# Reworking a Nanobody Against a UPF0033 Domain-Containing Protein

The target is a UPF0033 domain-containing protein from Mogibacterium.

Target sequence: MNKVDARGYSCPEPVIMTQNAVKDGTPVEVLVDSMTPVKNISRYAANNKLSMEYSETPEGDYLITLK

Starting nanobody, numbered sequentially along the chain: QVQLVESGGGLVQAGDSLRLSCAASGRTSSLLLMAWFRQAPGKEREFVAAIGILEGDTYYADSVRGRFTISKDNAKNTVNLRMNSLKSEDTAIYYCAASRILSADELRSPELYAYWGQGTQVTVSS

The predicted pose of the binder on its target:
Amino acid sequence: MNKVDARGYSCPEPVIMTQNAVKDGTPVEVLVDSMTPVKNISRYAANNKLSMEYSETPEGDYLITLK
Amino acid sequence: QVQLVESGGGLVQAGDSLRLSCAASGRTSSLLLMAWFRQAPGKEREFVAAIGILEGDTYYADSVRGRFTISKDNAKNTVNLRMNSLKSEDTAIYYCAASRILSADELRSPELYAYWGQGTQVTVSS
């Protein structure tokens, strides 16, 4: 399982980090700290035929799974 | 844990327009897709249109492209289907559906959607 901690990064870095992890294979988990990267990664997933889910963590971050 | 309620169905004449609405309630915060499917008597349920909740990307069946428009109102957790230039072959029960999974390859498949409304009848007479 490729895991990416992209919290603290600004656009476009979380998407770039996600793309790089996907190159190594799915599934990929991505941790982000706002909805902006969630939205940007969802567009990336849709454009690249990946399935995506996400949820909010107890700490108020967001965990994204791409497959 | 998600309830979907359709409204706006009815009897109209060919060439008319109609607007369907789907209100989502319950634990809606992680929904990623909402869609309309329809089922005519004796036929399988078929994909009509879908919208991505986060980015608003829209997807249409070829039979409705250019005539139907799907849109969302995030503040109300509502998805609408504006149906223009209605034809008798559009007669069906229209169902709202939702998924927590975003998948461009599978969004036309009913199996992607975990949540379904009760359906609203649209009848188009000539």
């Amino acid at each position: 399982m490729n895991k990416v901690d992209a919290r603290g990064y600004s656009c476009p870095e979380p998407v770039i980090m996600t793309q790089n992890a996907v190159k190594d294979g799915t599934p990929v988990e991505v941790l982000v700290d706002s909805m902006t990267p969630v939205k940007n990664i969802s567009r990336y997933a849709a454009n690249n035929k990946l399935s995506m889910e996400y949820s909010e963590t107890p700490e108020g971050d967001y965990l994204i799974t791409l497959k | 844990q998600v309830q979907l309620v359709e409204s706006g169905g009815g009897l109209v004449q060919a060439g008319d327009s109609l607007r369907l609405s789907c209100a989502a309630s319950g634990r809606t915060s992680s929904l990623l897709l909402m869609a309309w499917f329809r089922q005519a008597p004796g036929k399988e349920r078929e994909f009509v249109a879908a919208i991505g909740i986060l980015e608003g990307d829209t997807y249409y069946a070829d039979s409705v492209r250019g005539r139907f428009t799907i849109s969302k109102d995030n503040a109300k957790n509502t998805v609408n289907l504006r149906m223009n230039s209605l034809k008798s072959e559009d007669t069906a029960i229209y169902y709202c559906a939702a998924s927590r999974i975003l998948s461009a390859d599978e969004l036309r498949s009913p199996e992607l959607y975990a949540y379904w409304g009760q359906g609203t009848q649209v009848t188009v007479s000539s």

Every structure, contact and effect described here is computed by a prediction model rather than measured, and real binding may differ.

## E55Y

If the binder takes on E55Y, its engagement with the target is predicted to be impaired. The baseline here is the starting design. Its E55 sits in CDR2, facing a helix of the target, where it lies against target K39 and R43 and forms a salt bridge with R43. In the mutant, Y55 still touches R43, but the contact with K39 and the salt bridge are both gone. A likely reason is that tyrosine, large and uncharged, offers nothing to replace the lost charge pairing. The swap is dropped, and E55 stays in the baseline.

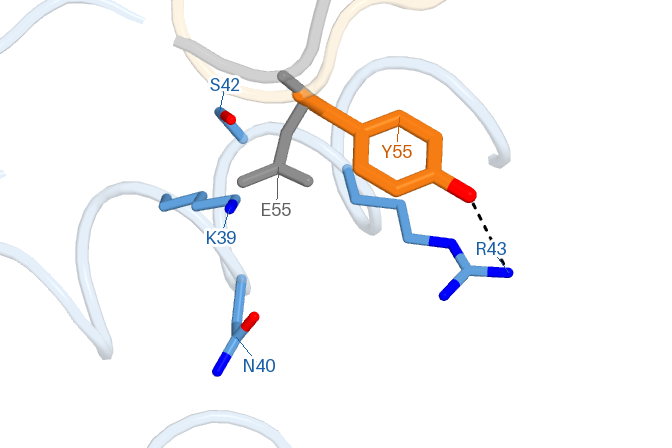
Close-up of E55Y, with the old side chain in gray, the new one in orange and target residues K39, N40, S42 and R43 in blue. Here and below, any dashes link polar atoms that lie close in one sampled model; the text follows the consensus of the predictions, so the two can differ.

## A104V

Predicted consequence of A104V: strengthened binding. Residue 104 lies in CDR3 and rests against A46, a small nonpolar residue on a target helix. The contact list is the same before and after, since V104 meets A46 just as A104 did. What changes is the side chain making the contact. Valine is larger and more hydrophobic than alanine, so it probably covers A46 more fully while keeping the character of the contact. The swap is carried forward, and V104 joins the baseline.

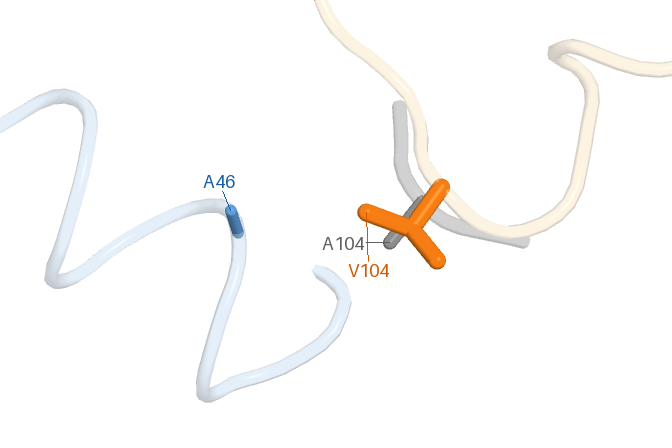
Close-up of A104V beside target residue A46.

## S30W, E55F and I101M

Binding to the target is what is examined for the mutant carrying S30W, E55F and I101M, and the predicted result is a large loss relative to the baseline. In the baseline, S30 of CDR1 sits against target Y54, E55 of CDR2 touches target R43, and I101 of CDR3 only grazes target S51, M52 and E53. For the mutant, the model cannot place the binder reliably, so no new contacts can be read at any of the three positions. Two of the swaps put large aromatic rings where a small polar residue and a charged one had been, and that added bulk may be hard to fit. Because the three swaps came together, the loss cannot be assigned to any one of them. The baseline is unchanged.

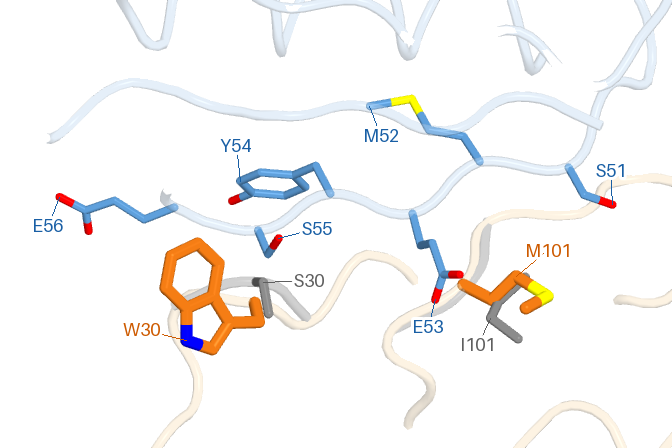
Close-up of S30W and I101M near target residues S51, M52, E53, Y54, S55 and E56.

## A114S

If the binder takes on A114S, its engagement with the target will likely be preserved. Residue 114 belongs to CDR3 but has no steady contact with the target, either as alanine or as serine. The swap adds a single hydroxyl group to a small side chain. With no target residue in reach, that extra polarity probably has nothing to act on across the interface. Being in a CDR does not by itself make a residue part of the binding surface. The mutant offers no gain, so A114 remains.

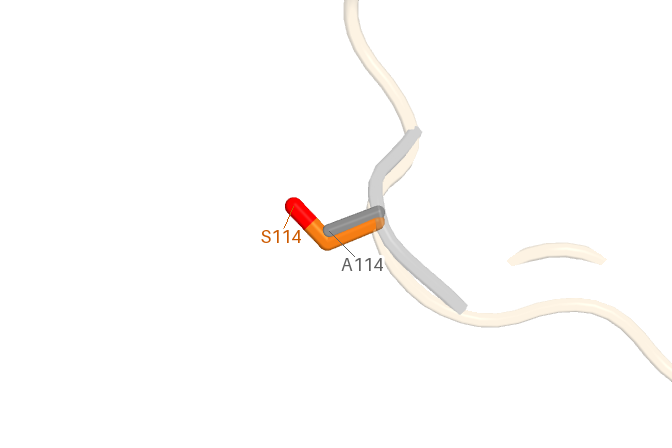
Close-up of A114S, where no target residue is close enough to be drawn.

## L32I, E55R and S103G

The predicted consequence of combining L32I, E55R and S103G is severely weakened binding. In the baseline, L32 of CDR1 lies against target M52, E53 and Y54, E55 touches target R43, and S103 of CDR3 rests on target S51. In the mutant, I32 keeps M52 and Y54 but loses E53, while G103 has only a marginal contact with S51. R55 still touches R43, but now one positive charge sits close to another. Contacts also disappear at positions that were not changed: S30 leaves Y54, L54 leaves V38, and L102 leaves S42. Repulsion between R55 and R43 is a plausible contributor, though the three swaps cannot be separated. None is kept.

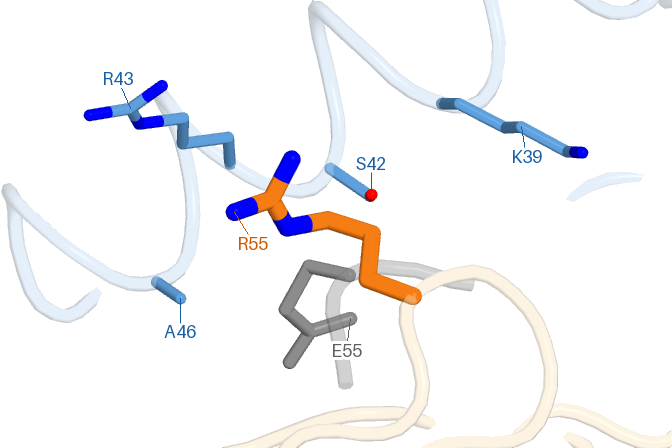
Close-up of E55R near target residues K39, S42, R43 and A46.

## D57W, R100M and I101P

Binding is examined next for the mutant with D57W, R100M and I101P, and the model predicts a large loss against the baseline. D57, in CDR2, has no steady target contact in this baseline. R100 and I101, neighbors in CDR3, make only light contact with the target strand, R100 with M52 and E53, and I101 with S51, M52 and E53. The mutant has no dependable predicted placement, so its contacts cannot be compared. The swaps remove two charged side chains and add a bulky aromatic one, and either change could plausibly hurt, but the combination does not show which matters. The baseline carries on without them.

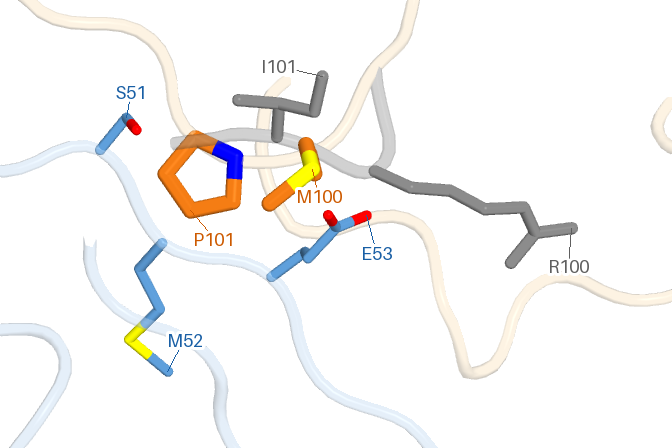
Close-up of R100M and I101P, with the mutant laid onto the earlier design's pose, near target residues S51, M52 and E53.

## S30D, L32F and S103D

If the binder takes on S30D, L32F and S103D together, its engagement with the target is expected to be badly impaired. The contacts alone would not suggest this. D30 still meets target Y54, D103 still meets target S51, and F32 keeps M52, E53 and Y54 while adding S42. E55 even shows a salt bridge with target R43. The one listed loss is the contact between L54 and target V38. The contacts therefore do not explain the size of the drop. One possibility is that two added negative charges are unwelcome near a target strand that carries E53, but the joint test cannot confirm it. All three swaps are set aside.

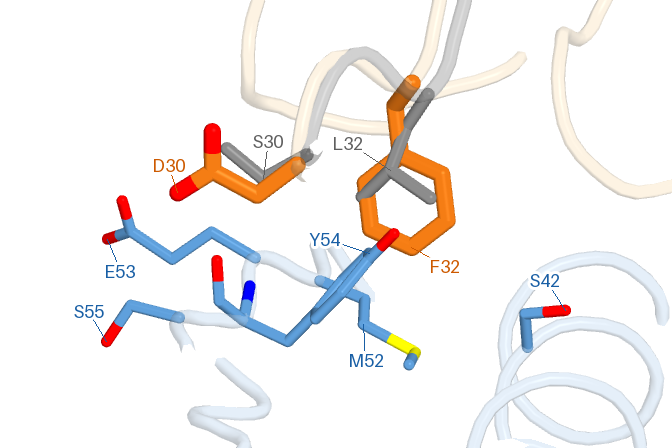
Close-up of S30D and L32F near target residues S42, M52, E53, Y54 and S55.

## D105L

Predicted consequence of D105L: strengthened binding. Residue 105, in CDR3, sits against K49 in a loop of the target. At first sight aspartate looks well suited to a lysine, since their charges are opposite, yet the baseline shows contact there and no salt bridge. L105 keeps the contact with K49, and E55 now forms a salt bridge with target R43. Leucine may do better by resting its nonpolar side chain against the carbon chain of the lysine. That is an inference, because the listed contact at this position is the same before and after. L105 enters the baseline alongside V104.

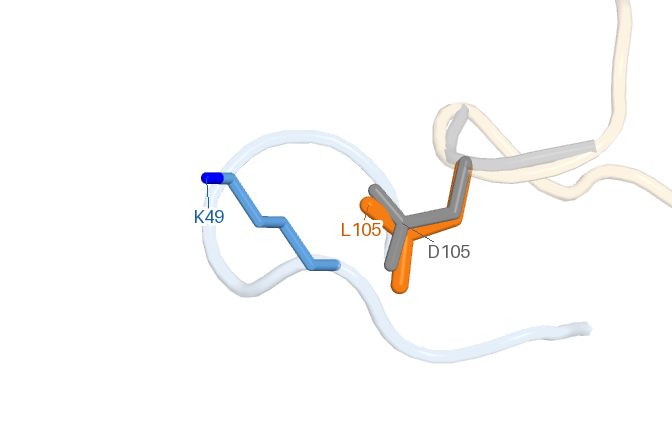
Close-up of D105L beside target residue K49.

## S30T, E55T and L107V

Binding to the target is what is examined for the mutant with S30T, E55T and L107V, and the predicted result is a gain over the baseline. S30 had touched target Y54 and used its side chain to hydrogen-bond with that residue's backbone. T30 keeps the touch but not the hydrogen bond. E55 had lain against K39 and R43, with a salt bridge to R43. T55 gives up K39 and the salt bridge, but it rests on S42 and R43, and its own backbone hydrogen-bonds to R43. Residue 107, in CDR3, has no steady target contact before or after.

Elsewhere, L54 gains S42 and I101 gains E53, while L32 loses E53. Threonine's small, polar side chain may suit position 55 by allowing this closer arrangement, but the gain belongs to the three swaps as a group. All three are carried forward.

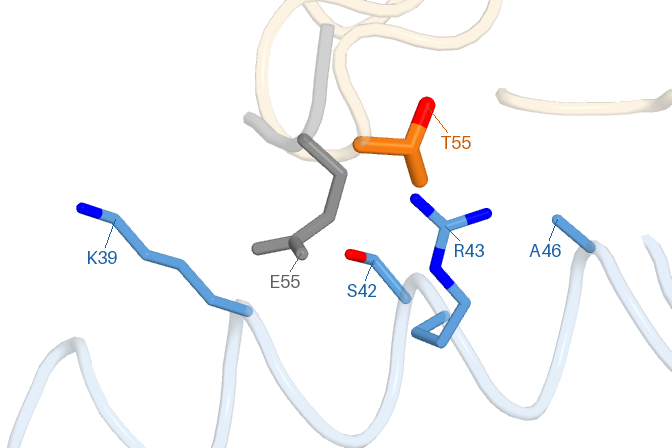
Close-up of E55T near target residues K39, S42, R43 and A46.

## L102V

If the binder takes on L102V, its engagement with the target will likely be strongly impaired. L102 sits in CDR3, where its side chain lies against target S42 and its backbone hydrogen-bonds with the backbone of target M52. V102 keeps the backbone bond and touches M52, but it no longer reaches S42. L54 also loses target M35, while L32 gains E53. Valine is as nonpolar as leucine but smaller, so the likely problem is reach rather than polarity. As the only swap in this mutant, L102V accounts for the whole predicted drop. L102 stays.

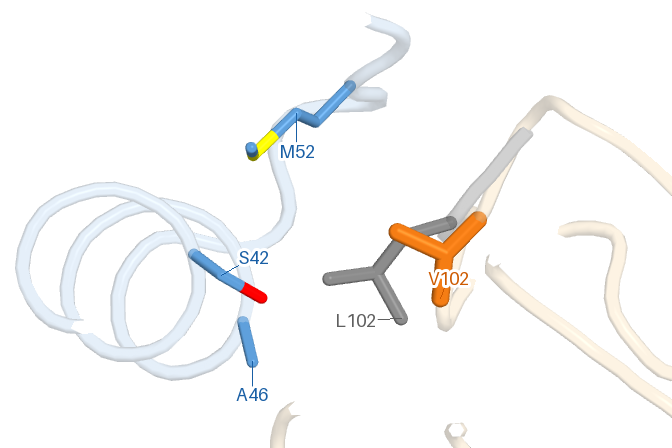
Close-up of L102V near target residues S42, A46 and M52.

## S29N, L54W and L102I

The predicted consequence of S29N, L54W and L102I is much weaker binding. S29, in CDR1, hydrogen-bonds through its backbone to target Y54. N29 keeps that bond and adds another to target E56. L54, in CDR2, lies across target M35, V38, K39 and S42, whereas W54 keeps only M35 and K39. I102 holds the backbone bond with M52 but, like V102 before it, trades S42 for M52. L32 gains E53. Tryptophan's large, rigid ring system probably fits the helix surface less well than leucine. Still, the joint test cannot divide the loss between positions 54 and 102, and the extra bond at 29 does not rescue it. The baseline is kept.

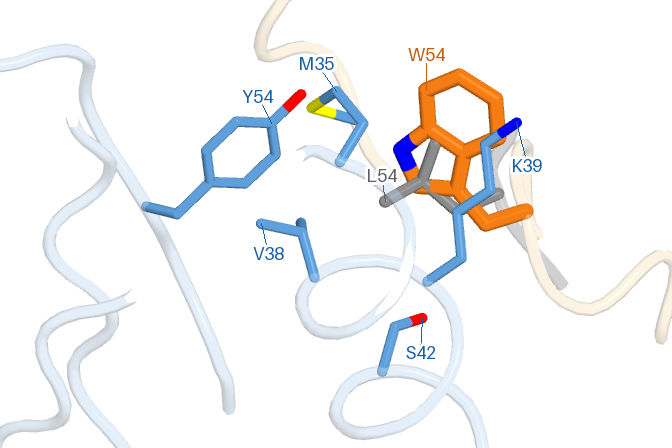
Close-up of L54W near target residues M35, V38, K39, S42 and Y54.

## L32Y

Binding is examined for the L32Y mutant, and the predicted result is a large loss relative to the baseline. L32 rests on target M52 and Y54. With tyrosine in its place, the model finds no reliable arrangement of the complex, so the new contacts cannot be described. Tyrosine is bulkier than leucine and carries a polar hydroxyl group, and either feature may be poorly tolerated in this mostly nonpolar contact. This is a single swap, so the predicted loss is its own. L32 is retained.

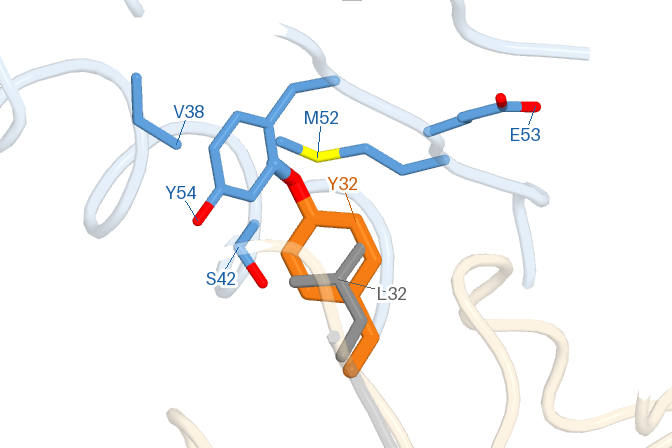
Close-up of L32Y near target residues V38, S42, M52, E53 and Y54.

## L32M

If the binder takes on L32M, its engagement with the target is predicted to be preserved. M32 rests on target M52 and Y54, exactly as L32 does. The only recorded change is that S103 loses its contact with target S51, with no clear cost. Methionine is close to leucine in size, nonpolar and flexible, which probably lets it fill the same space. A similar result is not an improvement, so leucine remains in the baseline.

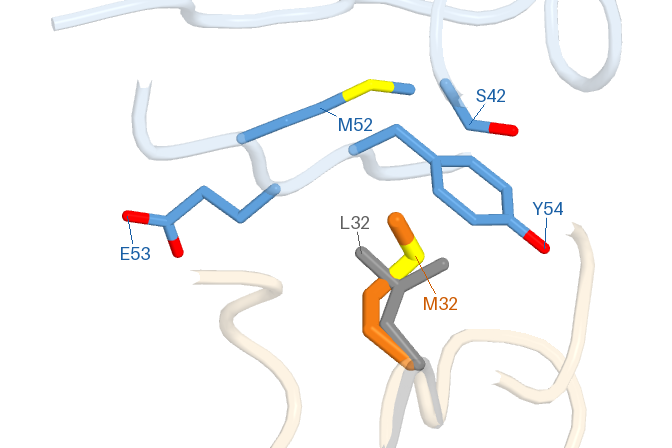
Close-up of L32M near target residues S42, M52, E53 and Y54.

## S29G

Predicted consequence of S29G: preserved binding. S29 hydrogen-bonds to target Y54 through its backbone, and G29 makes the same bond. Glycine has no side chain beyond a hydrogen atom, so the serine hydroxyl appears to contribute little here. When a contact comes from the backbone, changing the side chain need not disturb it. S29 is left in place.

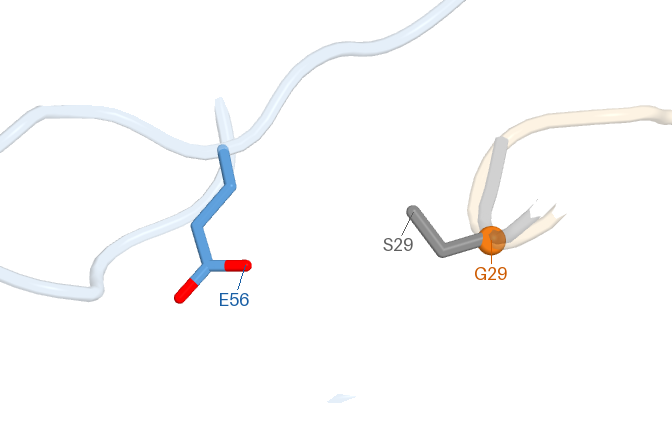
Close-up of S29G near target residue E56.

## T30I, L54A and D57E

Binding to the target is examined for the mutant with T30I, L54A and D57E, and the model predicts a large loss against the baseline. T30 touches target Y54, L54 spans target M35, V38, K39 and S42, and D57 forms a salt bridge with target R43. None of these can be traced in the mutant, because its placement is not dependable. Alanine removes most of leucine's nonpolar side chain, so losing the broad contact at 54 is a reasonable suspect. D57E keeps the negative charge but lengthens the side chain, and T30I gives up a hydroxyl group. Their separate effects remain unknown, and the baseline stands.

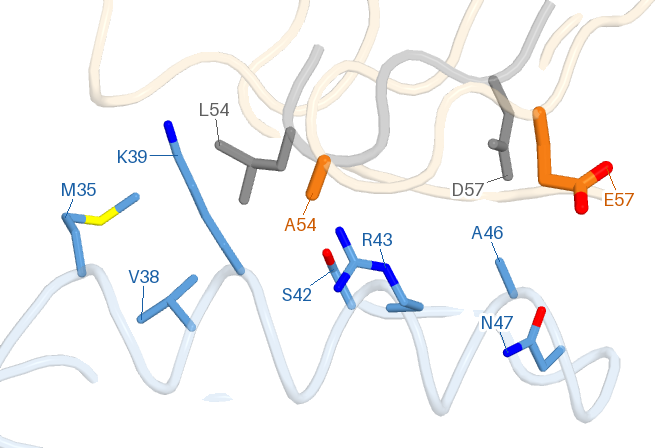
Close-up of L54A and D57E near target residues M35, V38, K39, S42, R43, A46 and N47.

## G56E

If the binder takes on G56E, its engagement with the target will likely be preserved. Residue 56 sits in CDR2 between two contacting neighbors, yet it has no steady target contact as glycine or as glutamate. The new negative charge therefore probably has no close partner, helpful or harmful. S103 again loses its contact with target S51 without a clear penalty. G56 stays.

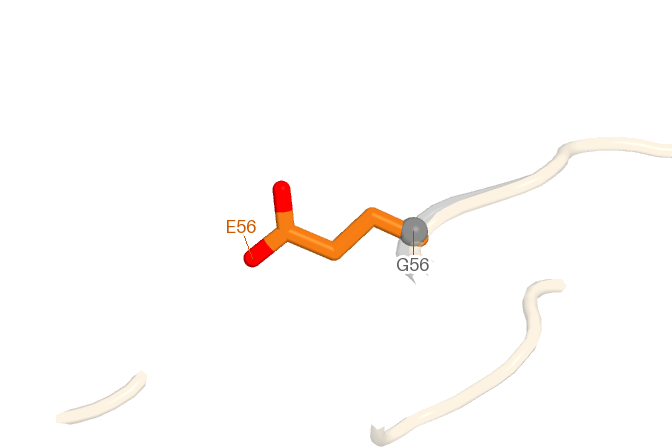
Close-up of G56E, where no target residue is close enough to be drawn.

## L32F

Predicted consequence of L32F: weakened binding. F32 touches more of the target than L32 does, keeping M52 and Y54 and adding S42 and E53. Its neighbors pay for this, as L54 loses S42 and T55 loses R43. The larger aromatic ring probably crowds the CDR2 contacts, so a gain at one position is offset at two others. The swap is not adopted.

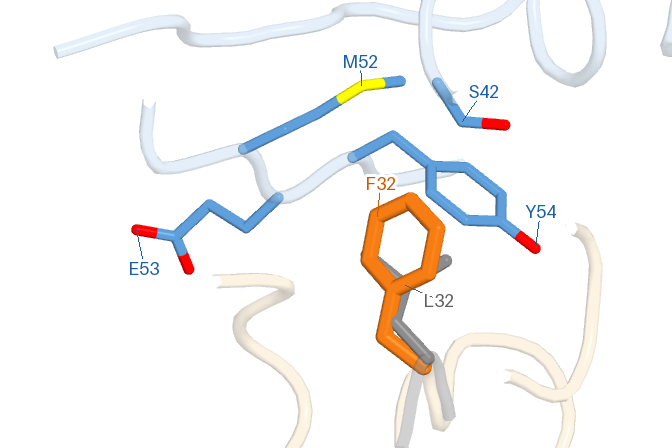
Close-up of L32F near target residues S42, M52, E53 and Y54.

## The Final Design

The best design overall is the baseline that carries S30T, E55T, A104V, D105L and L107V. Its predicted binding is far better than that of the starting nanobody, and the model is confident in its interface.

Final sequence: QVQLVESGGGLVQAGDSLRLSCAASGRTSTLLLMAWFRQAPGKEREFVAAIGILTGDTYYADSVRGRFTISKDNAKNTVNLRMNSLKSEDTAIYYCAASRILSVLEVRSPELYAYWGQGTQVTVSS

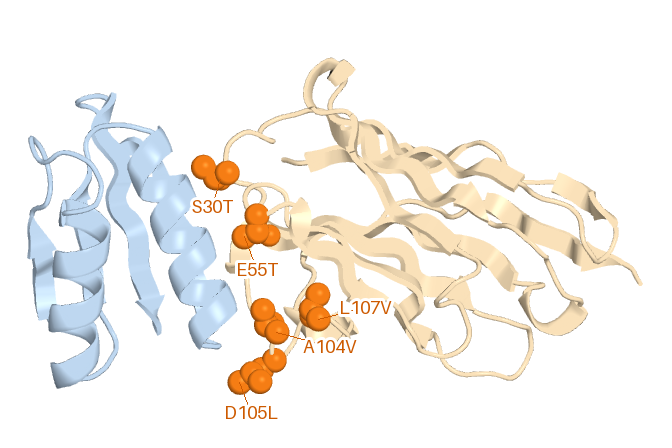
The whole final complex, with the target in pale blue, the binder in pale orange and the side chains that differ from the start as orange spheres.

## What This Target Wants from a Binder

The predictions favor a binder that lays medium-sized nonpolar side chains across the target's helices and neighboring strand, with polar contacts at the edges. L102 is the clearest case. Its contact with S42 is lost with valine and with isoleucine, and valine alone brings a large predicted loss. L54 covers the most target residues, and both mutants that replace it do much worse, though always with other swaps present.

Position 32 favors a flexible nonpolar side chain. Leucine and methionine serve about equally, while phenylalanine is worse and tyrosine much worse. At 104, valine is favored over alanine against A46, and at 105, leucine is favored over aspartate against K49, despite the lysine's charge.

Around R43, the predictions favor a small polar threonine at 55, though its gain came with two other swaps. Tyrosine is unfavorable there, and arginine is suspect because it sets like charges together. D57 offers R43 a salt bridge and is best left alone, since both mutants that change it fail, again in company. T30 is part of the best design, but its own contribution is not isolated. At 29 the useful contact comes from the backbone, so even glycine is tolerated.

The broad caution is against bulk: aromatic swaps never improve the predicted binding here, even when they add contacts. Contacts should be judged across the whole interface, because a side chain that reaches further can cost its neighbors their hold.